User: A phenylalanine on one helix of my target, a CopG family transcriptional regulator from a Candidatus Lokiarchaeota archaeon, sits ringed by side chains of a 91-residue minibinder. What surrounds it?

Target sequence: MVEKEEETQKKRITVGLDDFDHKVVNKMAINRKLSLSEVVRTIVHQWIEYNPDLLKKNYDIDFKEITDELRQESYEISLDKSLKSFEKEIIKELPEFFELVESISTEDLADHFDVDTRVIKRIMFIHGKEIKKQGLNLKLKNNVIYKEMD

Starting binder: SKLKELIKKVKELEDKVLEIRKSGTLDKEQLEKFEKILEEYEVVEEEAEEEIDKRDEDDPEENEAAYQLSVAMELLESQLKYLSEVFRFNQ

Expert: All structures and outcomes here are computed, and none is measured. That residue is target Phe125, surrounded by binder Ile52, Arg55 and the start of helix 3, including Tyr67. Binder helix 1 lies along target Phe63 and Arg71, while the end of helix 3 reaches target Met28 and Gln46. This design is our first baseline.

User: What happens with the binder edits Glu49→Val, Glu64→His, Leu75→Ile and Lys81→His?

Expert: Predicted binding is reduced, so the baseline stays. Binder Glu49 originally hydrogen-bonds to target Asn142, and Glu64 pairs with target Lys81. Removing these acids may matter, but the variant cannot be placed reliably, leaving the cause open.

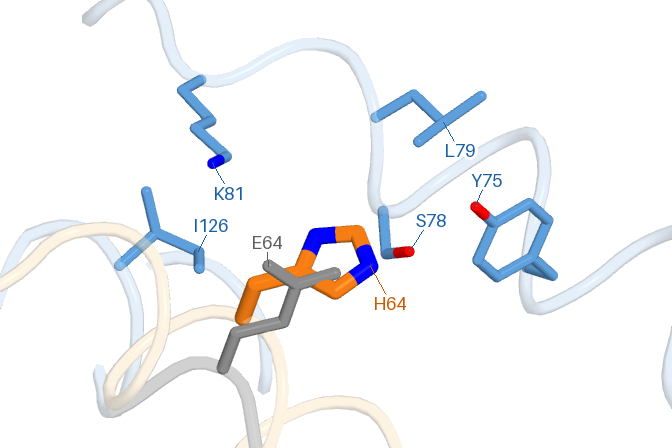
Glu64→His near target Ser78 and Lys81, with the old side chain gray, the new one orange and target residues blue. Dashes in these pictures mark polar contacts in a single prediction; the text counts only contacts that most of the models share.

User: And Thr25→Gln?

Expert: Predicted binding is essentially unchanged, and the edit is not kept. This loop threonine only grazes target Glu49 and Tyr50, and glutamine finds no lasting partner.

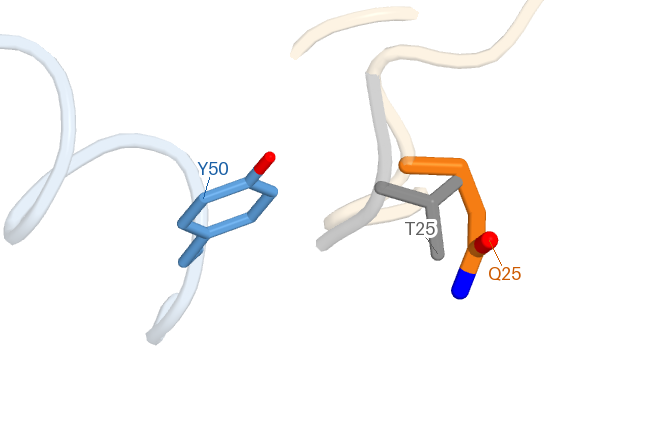
Thr25→Gln beside target Tyr50.

User: What about Glu64→Leu, Tyr67→Pro and Phe89→Leu?

Expert: This design is far less likely to bind, by the model, and is dropped. It has no dependable placement. In the baseline, Tyr67 rests against target Lys121, Arg122 and Phe125, and Phe89 against target Met28 and Arg32. Both rings disappear, and proline may also distort helix 3.

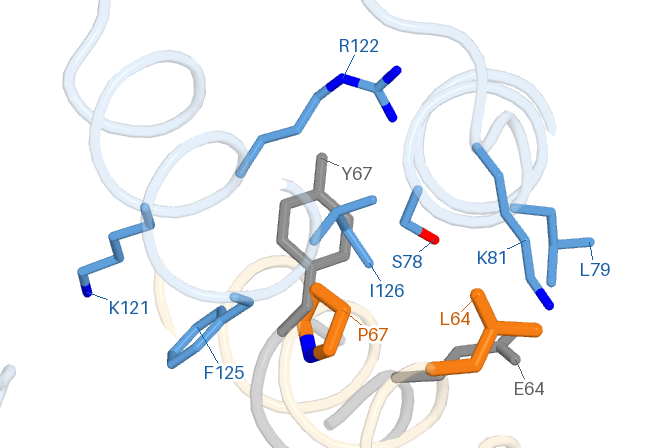
Tyr67→Pro and Glu64→Leu near target Lys81, Arg122 and Phe125.

User: How does Tyr82→Arg fare?

Expert: Predicted affinity is higher, making this the baseline. Like tyrosine, arginine leans from helix 3 onto target His45, but it adds a salt bridge to target Glu49. That charge pairing plausibly explains the gain.

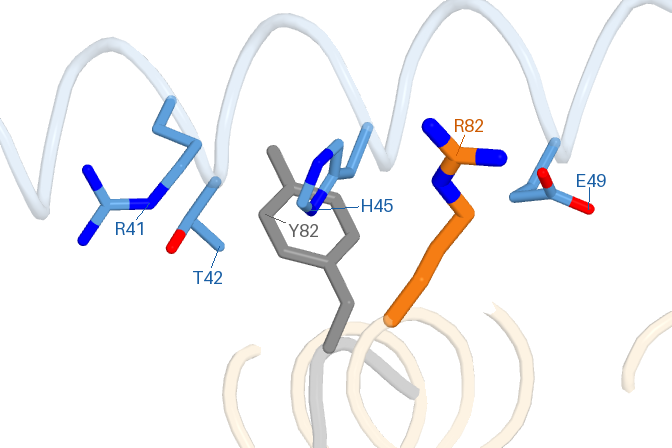
Tyr82→Arg beside target His45 and Glu49.

User: And Tyr67→Gln?

Expert: Predicted binding is greatly reduced, so tyrosine stays. The model cannot settle on a bound arrangement. Glutamine presumably lacks the broad face needed to cover target Phe125 and the nonpolar stems of Lys121 and Arg122.

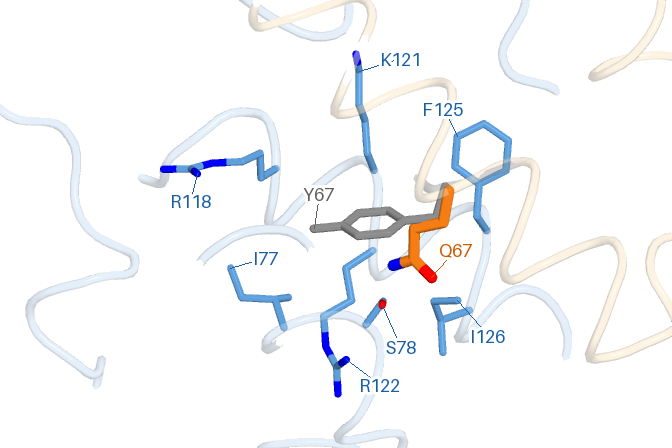
Tyr67→Gln laid onto the earlier design's pose, near target Lys121, Arg122 and Phe125.

User: What do Lys11→Phe, Val71→Leu and Phe89→Trp do?

Expert: The design is predicted to bind much more tightly and becomes the baseline. Each position keeps its target partners: Arg71 for Phe11, Ser74 and Arg118 for Leu71, and Met28, Arg32, Thr42 and Gln46 for Trp89. Larger nonpolar surfaces may fill these sites better, though no single edit can take the credit.

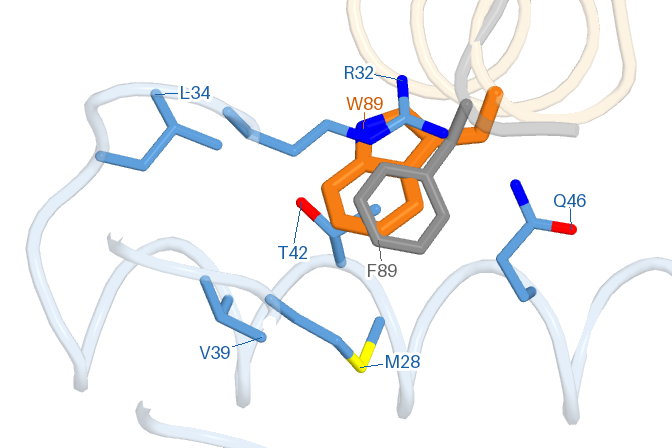
Phe89→Trp among target Met28, Arg32, Thr42 and Gln46.

User: What about Leu18→Glu, Leu26→Val, Glu49→Lys and Asn63→Ser?

Expert: Predicted affinity is far lower, and the baseline stands. Glu18 hydrogen-bonds to target Thr67 but puts a charge against target Phe63, probably a poor exchange for leucine. The shorter Val26 loses target Glu49, and Lys49 gives up the hydrogen bond to target Asn142.

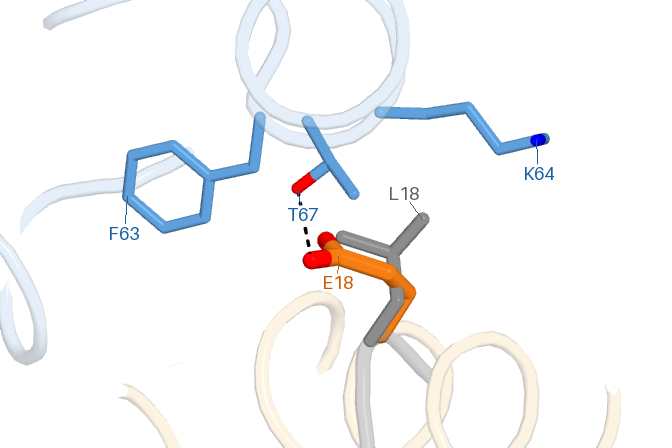
Leu18→Glu beside target Phe63, Lys64 and Thr67.

User: And Lys22→Leu, Ile52→Thr, Glu74→Pro and Leu75→Phe?

Expert: This design is predicted to bind much more weakly and is set aside. Proline removes Glu74's salt bridge to target Lys121 and hydrogen bond to target Thr117, and may kink helix 3. Phe75 reaches more of the target, but binder Phe11 loses target Arg71, perhaps through crowding.

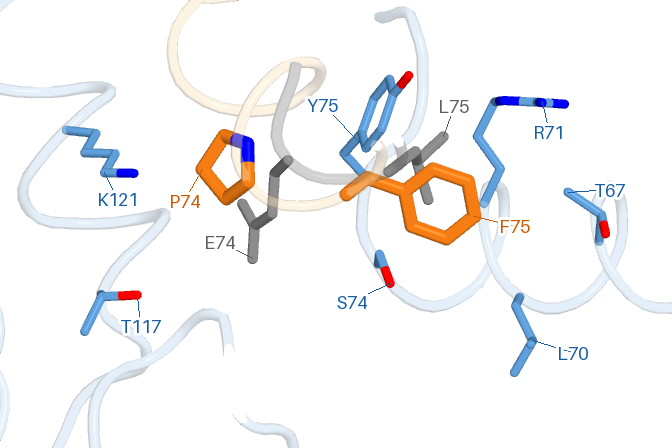
Leu75→Phe and Glu74→Pro near target Leu70, Arg71, Thr117 and Lys121.

User: How about Arg21→Gln, Leu26→Phe and Glu74→Trp?

Expert: Predicted binding is reduced, so none is kept. Gln21 hydrogen-bonds to target Glu49 where arginine forms a salt bridge. Trp74 spreads over target Thr117, Arg118 and Lys121 but cannot pair with the lysine's charge. The added surface apparently fails to repay the lost charge pairs.

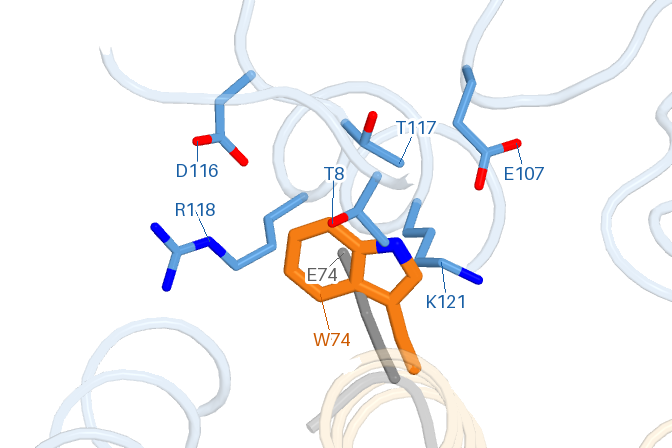
Glu74→Trp near target Thr117, Arg118 and Lys121.

User: What follows from Leu71→Ala, Leu75→Ala and Asn90→Asp?

Expert: Predicted affinity is lower, and the baseline holds. The alanines seem too short to replace Leu71 against target Ser74 and Arg118, or Leu75 against target Leu70 and Arg71. Asp90 also loses asparagine's hydrogen bonds to target Gln46 and Tyr50.

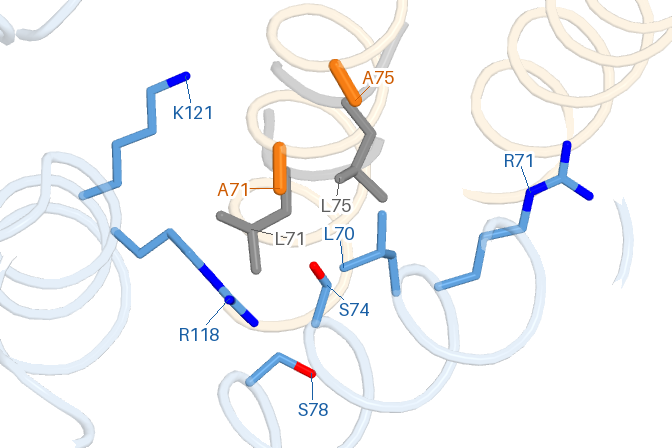
Leu71→Ala and Leu75→Ala facing target Leu70, Arg71, Ser74 and Arg118.

User: And Ala66→Thr, Leu71→His, Leu75→Ala and Glu77→Leu?

Expert: By the model, this design is much less likely to bind, so it is discarded. His71 leaves target Arg118 for a hydrogen bond to the backbone of target Tyr75, and Ala75 again has no steady partner. Binder Asp15 also loses its salt bridge to target Arg71, suggesting that the disturbance reaches helix 1.

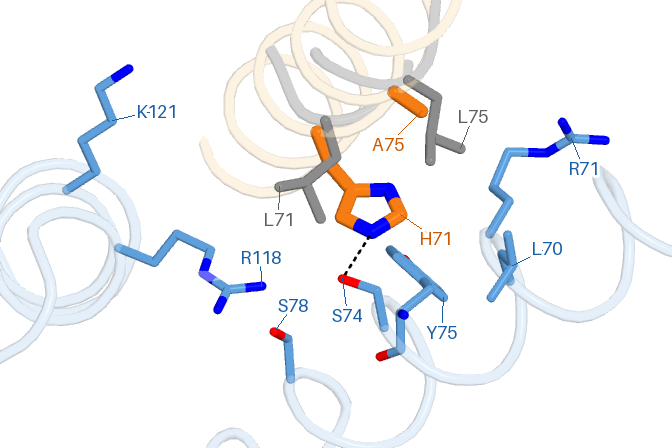
Leu71→His and Leu75→Ala near target Arg71, Ser74 and Tyr75.

User: What does Glu85→His do?

Expert: Predicted binding is about the same, and glutamate stays. In this baseline it merely skims target Thr42, His45 and Gln46, and histidine only brushes that glutamine, so little seems at stake.

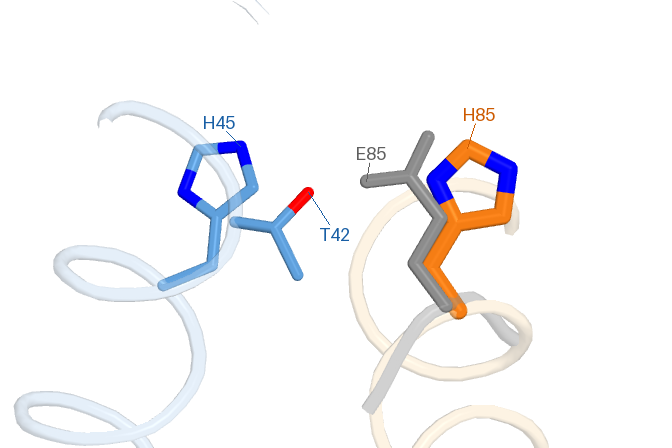
Glu85→His near target Thr42 and His45.

User: How do Leu18→Phe, Leu71→Ile and Asn90→Met fare?

Expert: Predicted affinity is much lower, leaving the baseline in place. Met90 forfeits the hydrogen bonds to target Gln46 and Tyr50. Phe18 gains target Thr67, but binder Phe11 and Asp15 lose their polar links to target Arg71, as if helix 1 shifts. Ile71 keeps leucine's partners.

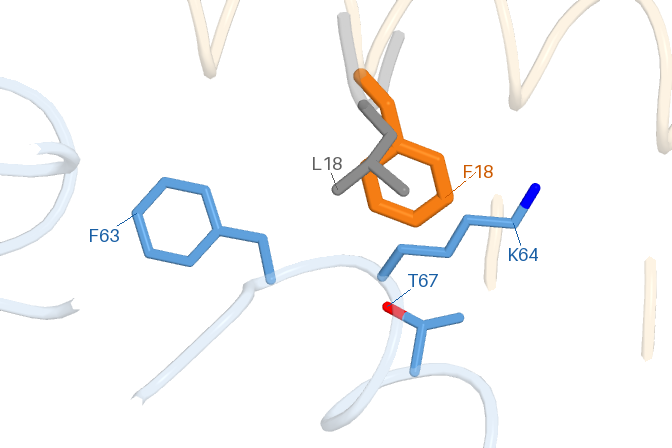
Leu18→Phe beside target Phe63, Lys64 and Thr67.

User: What about Phe11→Lys, Val43→Glu, Glu85→Ala and Asn90→Leu?

Expert: Predicted binding is sharply reduced, and these edits are dropped. Lys11 retains the backbone hydrogen bond to target Arg71 but not the ring's close fit. Leu90 touches target Tyr50 without asparagine's hydrogen bonds. Binder position 43 has no stable target contact either way, so contacts cannot explain any effect there.

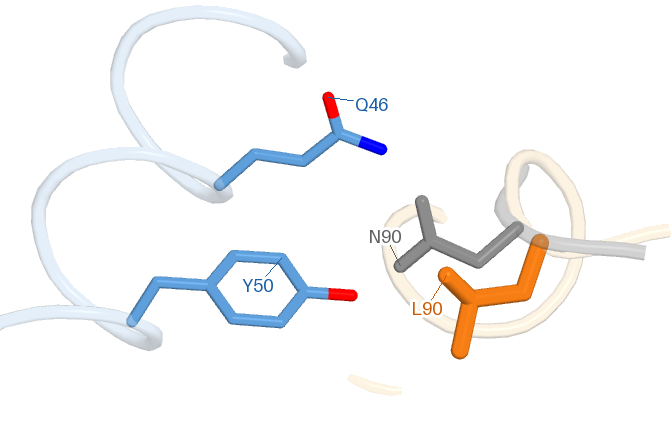
Asn90→Leu beside target Gln46 and Tyr50.

User: And Glu14→Trp, Ile52→Met and Trp89→Val?

Expert: The design is predicted to bind more weakly and is not adopted. Val89 keeps only target Gln46, probably leaving the patch around target Met28 underfilled. Trp14 lies against target Arg71 but sacrifices the salt bridge, while Met52 still meets target Phe125.

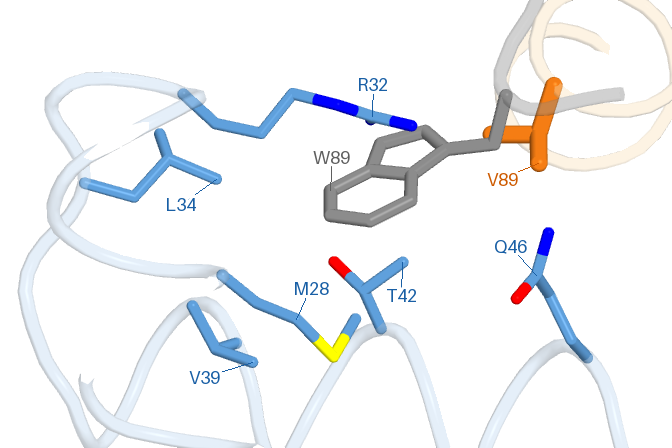
Trp89→Val among target Met28, Arg32, Thr42 and Gln46.

User: What happens with Lys22→Gln, Asp53→Glu, Glu64→Lys and Tyr67→Trp?

Expert: Predicted binding is improved, and all four enter the baseline. Trp67 keeps tyrosine's neighbors and rests against target Arg118 instead of hydrogen-bonding to its backbone. Gln22 adds a hydrogen bond to target Asp62, and Glu53 moves its salt bridge from target Lys139 to Lys141. Lys64 loses the pairing with target Lys81, so not every edit necessarily helps.

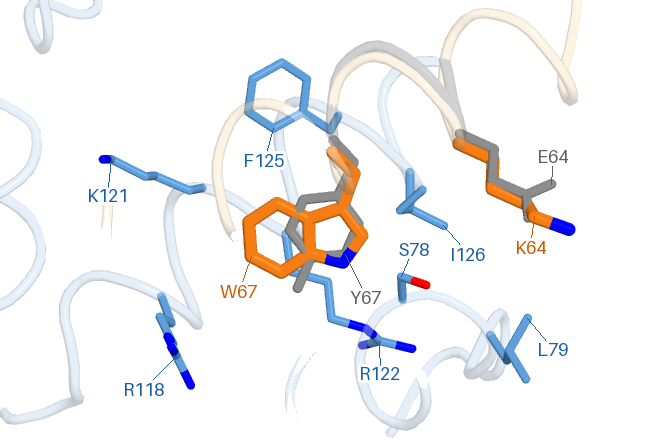
Tyr67→Trp and Glu64→Lys near target Ser78, Arg118 and Phe125.

User: And Leu71→Phe?

Expert: Predicted affinity is far lower, so leucine stays. It nestles among target Ser74, Ile77, Ser78 and Arg118, and phenylalanine keeps all but Ser78. That loss hardly explains so large a drop; the rigid ring may be too bulky here.

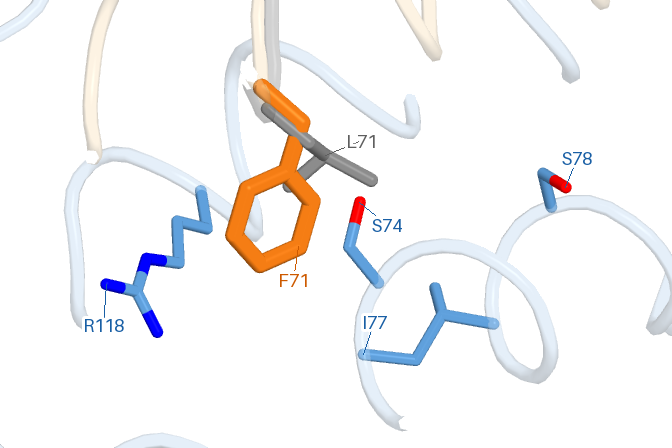
Leu71→Phe among target Ser74, Ile77, Ser78 and Arg118.

User: Which design is best overall?

Expert: The current baseline, which is predicted to bind much more tightly than the start. It carries Lys11→Phe, Lys22→Gln, Asp53→Glu, Glu64→Lys, Tyr67→Trp, Val71→Leu, Tyr82→Arg and Phe89→Trp.

Final binder: SKLKELIKKVFELEDKVLEIRQSGTLDKEQLEKFEKILEEYEVVEEEAEEEIEKRDEDDPEENKAAWQLSLAMELLESQLKRLSEVFRWNQ

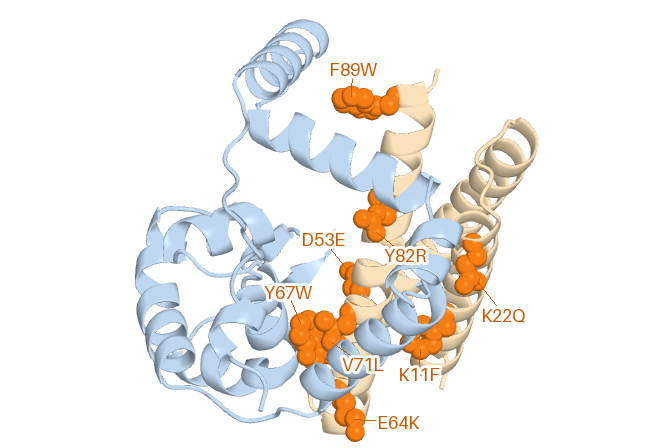
The whole final complex, with the target pale blue, the binder pale orange and side chains that differ from the start as orange spheres.

User: What does this target want from a binder?

Expert: The predictions favor a helix 3 with large aromatics at binder position 67, against target Phe125, and at 89, against target Met28 and Arg32. Between them they favor leucines at 71 and 75, glutamate at 74 facing target Lys121, and arginine at 82 facing target Glu49. Asparagine at 90 supplies hydrogen bonds to target Gln46 and Tyr50.

On helix 1, they favor Phe11, Glu14 and Asp15 around target Arg71, Leu18 against target Phe63, and Arg21 paired with target Glu49. Single edits support the preferences at 67, 71 and 82; the rest are inferred from grouped edits and contacts.

The predictions argue against proline within helix 3, shrinking the aromatics or leucines, placing phenylalanine at 71, and trading well-matched polar side chains for nonpolar bulk.